# Changing a nanobody's interface with a DUF6881 protein

The target was a DUF6881 domain-containing protein from Pseudomonadota.

Target sequence: MNFIRVNWKHDLPSEPTTIYSEVDDSGWELRKVEVFANGAMGYASKLKSAGGTGLSKEPLPSLNEIAIDPQFDPVVISPDDFERIWKTAAS

Starting nanobody (VHH), numbered sequentially along the chain: QVQLQESGGGLVEAGGSLRLSCLGSGLISSFVSVGWFRQAPGKEREFVASIIIENGRTNYADSVKGRFTISRDNAKNTVYLQMSSLKPEDTAVYYCAGLKSDLSKVWGQGTQVTVSS

Modelled complex:
């Protein structure tokens, strides 16, 4: 089980600028939070979703694969950091 | 799922030019961006250039700035990489990749570019 934050460098209002994911050992997203430039948030889990956010229908790439594209800055985060943003988005 | 197919690779002398094409089996506007990556023998795959499909914003690796130009033609459903002033160190398999909103990529099969001295 890994928790990741991906900062995404772009100028599109329709795409998130920060993506938080809880990911199982096979790379499947279990929960996701998307944060947009205007501060709006979307979230998704198996049971609920909001803000247009959905769980990936494919395994996420590894952090190294994500990082080869300079638009992205992925990092591992703690479970507590993920849970904090999850509670903020899903409240 | 939209698939991508590269073409335009080949053998060219140093200082020469090539144009690579990346054709989508469906609308490339379904991708957030399309990029070119390359992998030389014994090296890791590296970023070359990308273009945001919606607004045309481009990004280039430092090693190719001023020599390579990425562009798109939405009517032809194609992304191009115009390569000029080619050097032997540009020799690689070139891949195009479409970025989806979930951070996954759709990769083409690759096209070989070989630059002889």
């Amino acid at each position: 089980m890994n928790f990741i934050r991906v900062n995404w460098k772009h100028d599109l209002p329709s795409e998130p600028t920060t993506i938080y994911s809880e990911v199982d050992d096979s790379g499947w997203e279990l929960r996701k939070v998307e944060v947009f430039a205007n501060g709006a948030m979307g979230y998704a889990s198996k049971l609920k979703s909001a803000g247009g956010t959905g769980l990936s229908k494919e395994p996420l790439p590894s952090l190294n694969e994500i990082a080869i594209d300079p638009q992205f800055d992925p990092v591992v985060i703690s479970p507590d950091d993920f849970e904090r943003i999850w509670k903020t988005a899903a409240s | 799922q939209v698939q991508l197919q590269e073409s335009g690779g080949g053998l060219v002398e140093a200082g020469g030019s090539l144009r690579l094409s990346c054709l989508g089996s469906g609308l490339i506007s379904s991708f957030v961006s399309v990029g070119w990556f390359r992998q030389a023998p014994g090296k890791e795959r590296e970023f070359v250039a990308s273009i945001i499909i919606e607004n045309g914003r481009t990004n280039y690796a430092d090693s190719v700035k001023g020599r390579f130009t990425i562009s798109r033609d939405n009517a032809k459903n194609t992304v191009y990489l115009q390569m000029s002033s080619l050097k032997p160190e540009d020799t690689a398999v070139y891949y195009c990749a479409g970025l989806k909103s979930d951070l996954s990529k759709v990769w083409g099969q690759g096209t070989q570019v070989t630059v002889s001295s």

All structures and binding effects described here were inferred by computation, not measured.

Design 1. The starting nanobody received V32Y and S33H in CDR1 and I52T in CDR2, and its predicted affinity was far lower. Originally, V32 lay against target W8 and E15, S33 hydrogen-bonded to target Q71, and I52 rested on target L12. The new complex could not be modelled reliably, so crowding by the added rings was only a possible explanation.

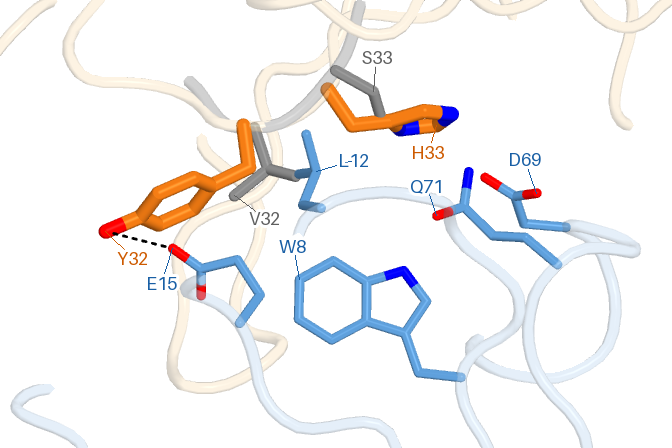
V32Y and S33H near target W8, E15 and Q71, with old side chains in gray, new ones in orange and target residues in blue. The close-ups each come from a single predicted structure, whose polar contacts are dashed; the discussion ignores those that don't recur across predictions.

Design 2. S101W and L103H, both in CDR3, came out far behind the start in the prediction. S101 had hydrogen-bonded to target E15, and L103 had occupied a hydrophobic patch formed by target strand residues V6, W8, I19 and F72. No dependable binding geometry emerged, but polar histidine may have suited that patch poorly.

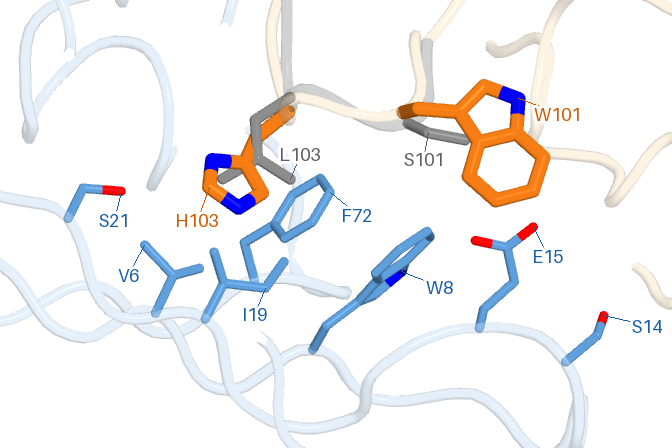
L103H and S101W with target V6, W8, E15, I19 and F72.

Design 3. Combining S33N in CDR1 with L103S and S104R in CDR3 was predicted to diminish binding greatly relative to the start. The replacements altered the partner of target Q71, shrank the leucine on the hydrophobic patch, and added a positive charge near target E58. Losing the leucine's nonpolar surface was a plausible cause, although the nanobody's placement was too uncertain to tell.

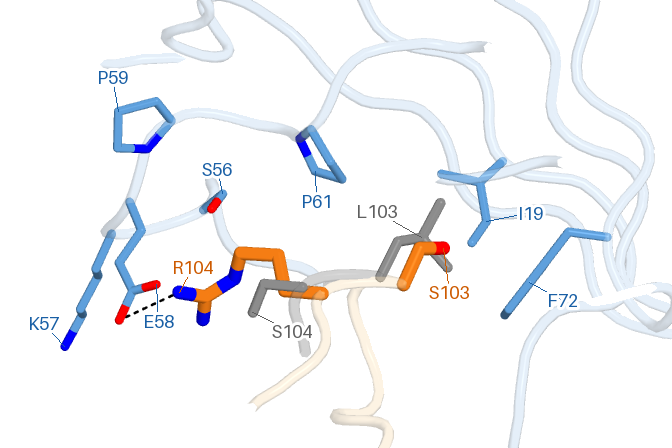
L103S and S104R with target I19, E58, P61 and F72.

Design 4. With V32Y, R57K and L103W, one in each CDR, the nanobody was predicted to bind far more weakly than the start. Y32 added a hydrogen bond to target E15, and K57 preserved a salt bridge to target D11. W103 reached target L60 and P61 but left W8. Binder L99 also lost W8, and binder S101 lost its hydrogen bond, suggesting that the extra bulk displaced CDR3.

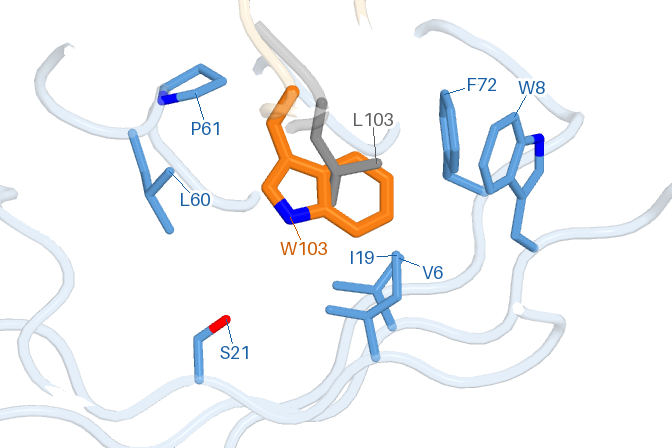
L103W among target V6, W8, I19, L60, P61 and F72.

Design 5. S33R in CDR1 and L103F in CDR3 gave a much lower predicted affinity than the start. Position 33 exchanged its hydrogen bond to target Q71 for a salt bridge to E15, while F103 gained target L60 and I66 but lost W8. The nanobody also sat differently on the target, perhaps because the original arrangement could not accommodate the larger side chains.

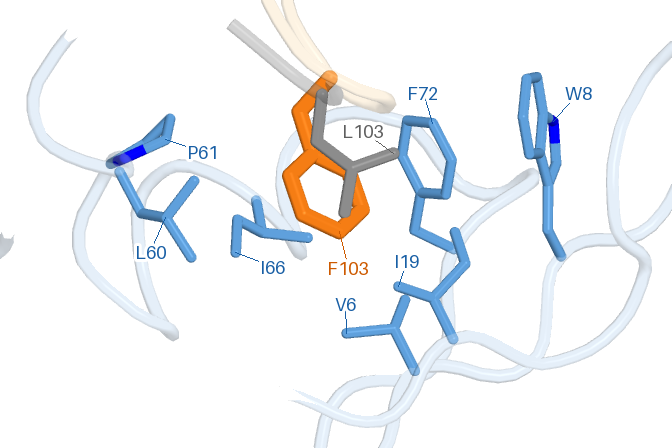
L103F among target V6, W8, I19, L60, I66 and F72.

Design 6. The CDR3 replacements L99F and K100L came out behind in the prediction, leaving the start as the current lead. F99 retained target W8 and F72, but uncharged L100 could not reproduce lysine's salt bridge to target E58. Binder L103 also lost target W8, and S101 its bond to target E15. New contacts with target E65 and I68 apparently did not compensate.

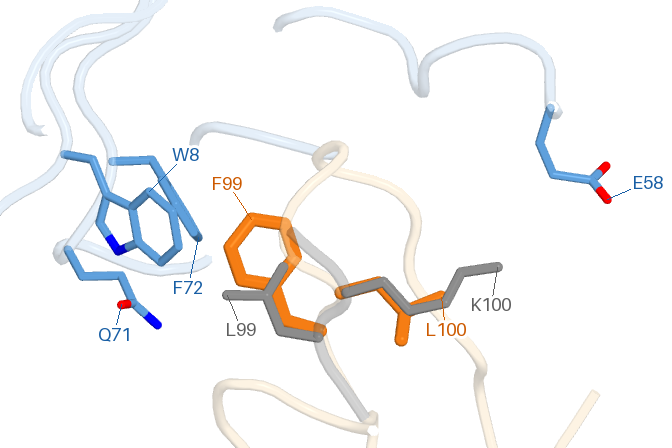
L99F and K100L with target W8, E58, Q71 and F72.

Design 7. I52N alone, in CDR2, left predicted affinity about the same, and the start remained the current lead. Polar asparagine only grazed target D11 and L12, where isoleucine had packed against L12, while binder W107 gained contact with target I68. Either these changes offset each other or the isoleucine had contributed little.

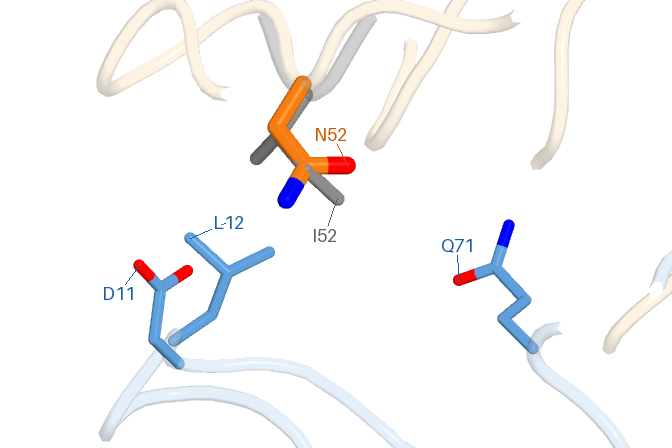
I52N beside target D11, L12 and Q71.

Design 8. I52P in CDR2 and S104R in CDR3 were together predicted to boost binding, and both were carried forward. Proline kept the contact with target L12. Whereas serine had scarcely reached target E58 and P61, R104 lay against both, formed a salt bridge with E58 and hydrogen-bonded to the target's P59 backbone. Arginine's reach and charge plausibly outweighed lost side-chain bonds to target D11 and E15, though its effect was not isolated.

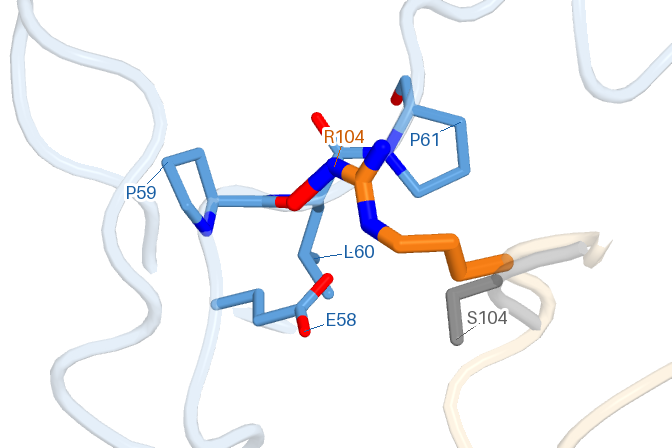
S104R beside target E58, P59, L60 and P61.

Design 9. Adding G56L to CDR2 gave a nanobody predicted to bind more weakly than the current lead, design 8. Glycine had brushed target D11 and L12, whereas leucine found no lasting partner. Binder R57 traded its backbone hydrogen bond with target D11 for a salt bridge, and binder K100 and L103 lost target E58 and I66, respectively. The loop may have depended on glycine's flexibility.

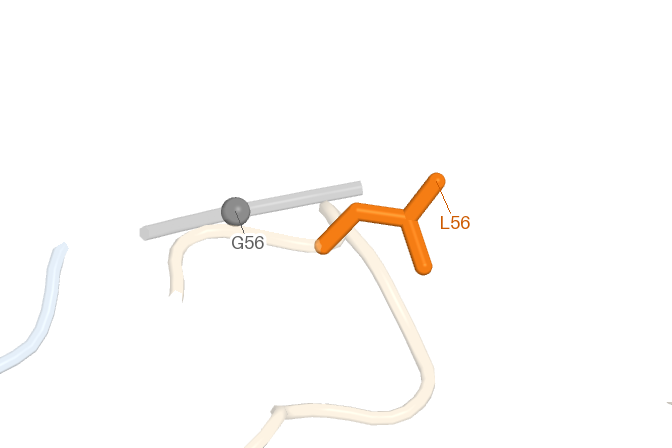
G56L, with the old binder overlaid on the new pose and no target residue near enough to draw.

Design 10. P52F in CDR2 came out ahead of design 8 in the prediction and became the current lead. Proline had contacted only target L12, but phenylalanine also reached H10 and Q71. The surrounding contacts shifted just as they had in design 9, so the gain probably came from the broad aromatic ring bridging these target loops.

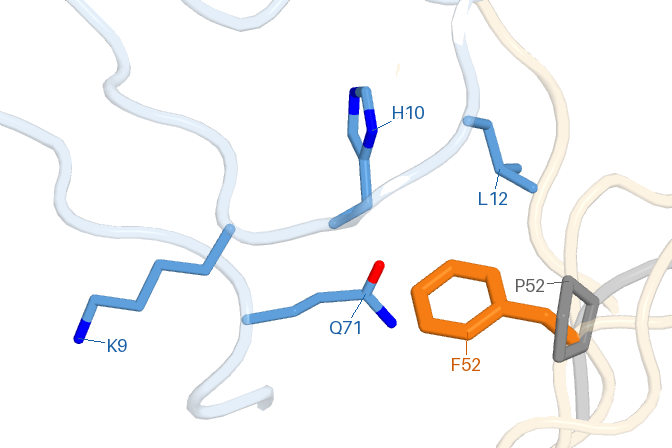
P52F with target K9, H10, L12 and Q71.

Design 11. R57K and N59R in CDR2 were combined with D102Y in CDR3. Predicted affinity was higher, and all three entered the current lead. K57 kept the salt bridge to target D11, and R59 lay against target P70 and Q71, where asparagine had only skimmed P70. Position 102 gave up its hydrogen bond to target S56 and covered V6, W8, I19 and F72, while binder L103 shifted to target P61 and I66, retaining F72. This wider hydrophobic coverage may have helped, as may R59.

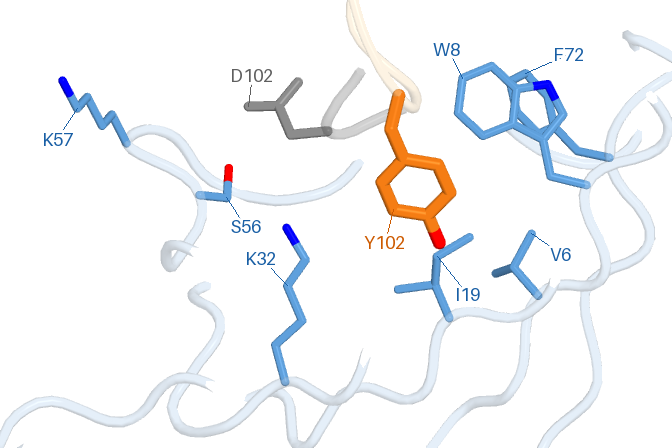
D102Y with target V6, W8, I19, S56 and F72.

Design 12. Y102F in CDR3 made no appreciable difference to predicted affinity, so design 11 stayed the current lead. Phenylalanine contacted target V6, W8, I19 and F72 just as tyrosine had. Because the replacement removed only a hydroxyl group, it suggested that the ring did the useful work.

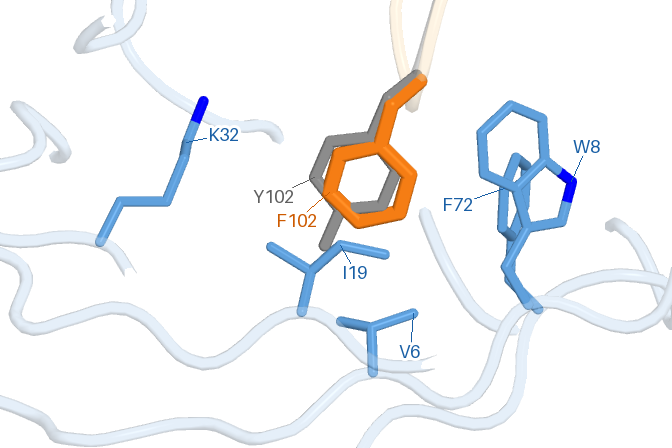
Y102F against target V6, W8, I19 and F72.

Design 13. F52Q in CDR2, with Y102I and L103V in CDR3, was predicted to diminish binding sharply from the current lead. Q52 hydrogen-bonded to target D11 instead of covering H10, L12 and Q71. I102 kept target W8 and I19 but lost V6 and F72, although V103 picked up V6. The bond between binder S33 and target Q71 also disappeared. New polar contacts seemed a poor exchange for the aromatic packing.

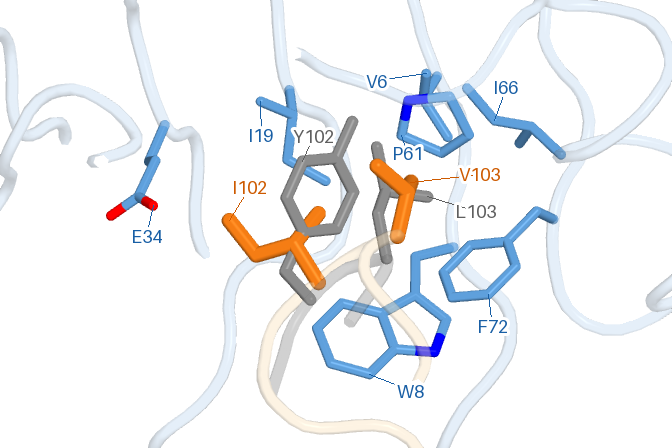
Y102I and L103V among target V6, W8, I19, P61, I66 and F72.

Design 14. With S33L alone in CDR1, predicted affinity was far lower than for the current lead. Leucine's side chain could not hydrogen-bond to target Q71 and hardly met it. Binder F52 also lost Q71, and binder E54 lost target L12. This site appeared to need serine's hydroxyl, its small size, or both.

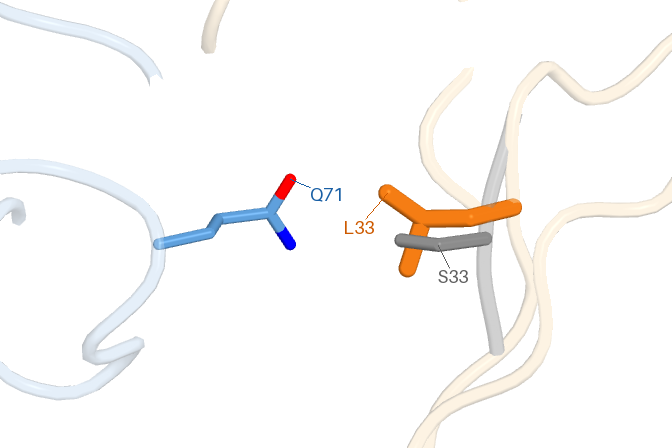
S33L beside target Q71.

Design 15. K57Q in CDR2, with L99I and L103I in CDR3, came out behind the current lead in the prediction. Neutral Q57 lost the salt bridge to target D11, I99 lost target W8, and I103 retained only glancing contacts. Binder Y102 also moved off target W8 toward S21 and L60. Isoleucine branches closer to the backbone than leucine and may have fitted less well, but the lost charge could also have been responsible.

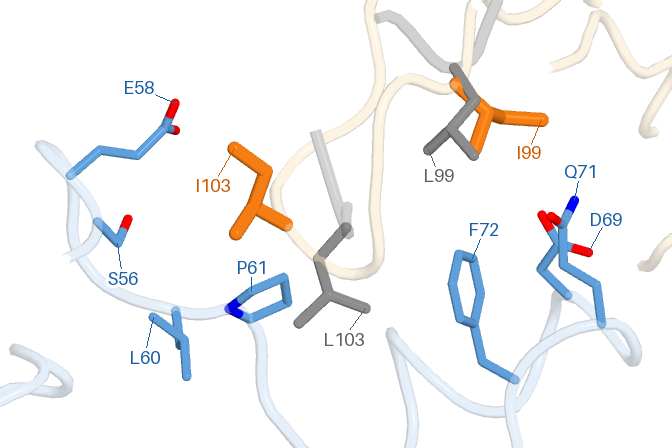
L103I and L99I with target S56, E58, L60, P61 and F72.

Design 16. After E54M in CDR2, predicted binding was essentially level with the current lead, and the replacement was not kept. Methionine rested on target L12 as glutamate had, suggesting that this contact relied on the side chain's carbon atoms more than its charge.

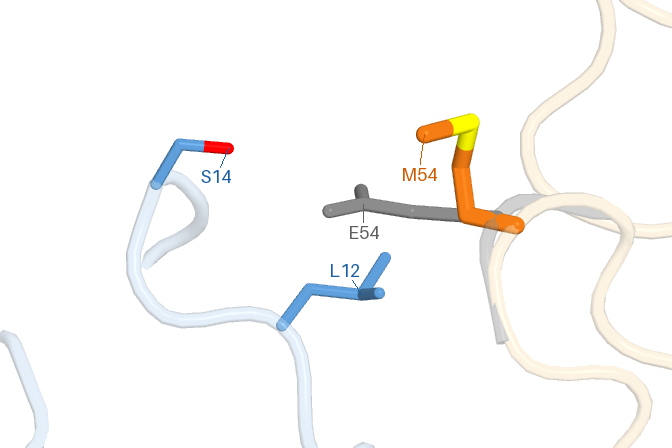
E54M near target L12 and S14.

Design 17. A nanobody carrying V32R in CDR1 was predicted to bind much more weakly than the current lead. In that lead, valine made only light contact with target W8, L12 and E15. Arginine formed a salt bridge to E15, while binder R59 lost target P70. The contacts did not readily explain so large a drop, though fitting a long, charged side chain here may have been costly.

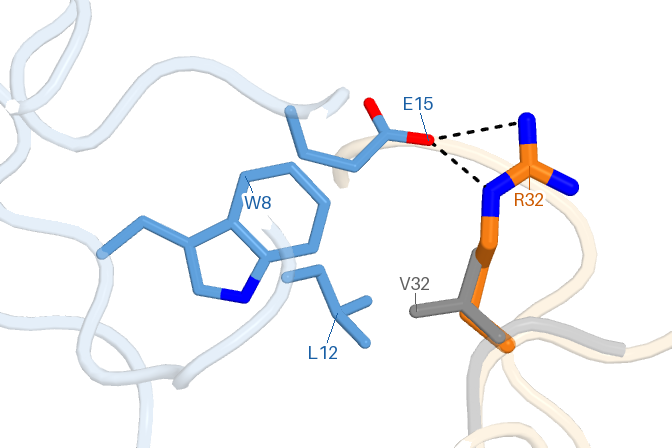
V32R near target W8, L12 and E15.

The best overall was design 11, which carried I52F, R57K, N59R, D102Y and S104R. It was predicted to bind far more tightly than the start, with a confidently modelled interface.

Final sequence: QVQLQESGGGLVEAGGSLRLSCLGSGLISSFVSVGWFRQAPGKEREFVASIFIENGKTRYADSVKGRFTISRDNAKNTVYLQMSSLKPEDTAVYYCAGLKSYLRKVWGQGTQVTVSS

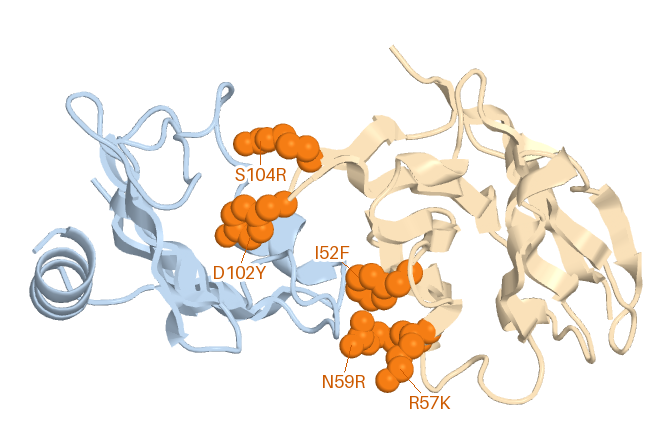
The whole final complex, with the target in pale blue, the binder in pale orange and side chains that differ from the start as orange spheres.

For this target, the predictions favored broad hydrophobic coverage by CDR3: tyrosine or phenylalanine at 102 on target V6, W8, I19 and F72, leucine at 99 on target W8 and F72, and leucine at 103 on target P61, I66 and F72. Around target Q71, they favored a small hydrogen-bonding serine at binder position 33 and an aromatic ring at 52, with R59 alongside. Positive side chains at binder positions 57, 104 and 105 met target D11, E58 and D69, respectively. Framework F37 and F47 covered target I68 to P70, although neither they nor K105 were varied.

The predictions argued against bulky replacements at binder positions 32, 33 and 56. Every design that replaced L99 or L103 also fell behind, though always with other replacements present. A new salt bridge or hydrogen bond was not enough in itself: the favored designs extended the packing while keeping the target's hydrophobic patch covered and its Q71 bonded to binder S33.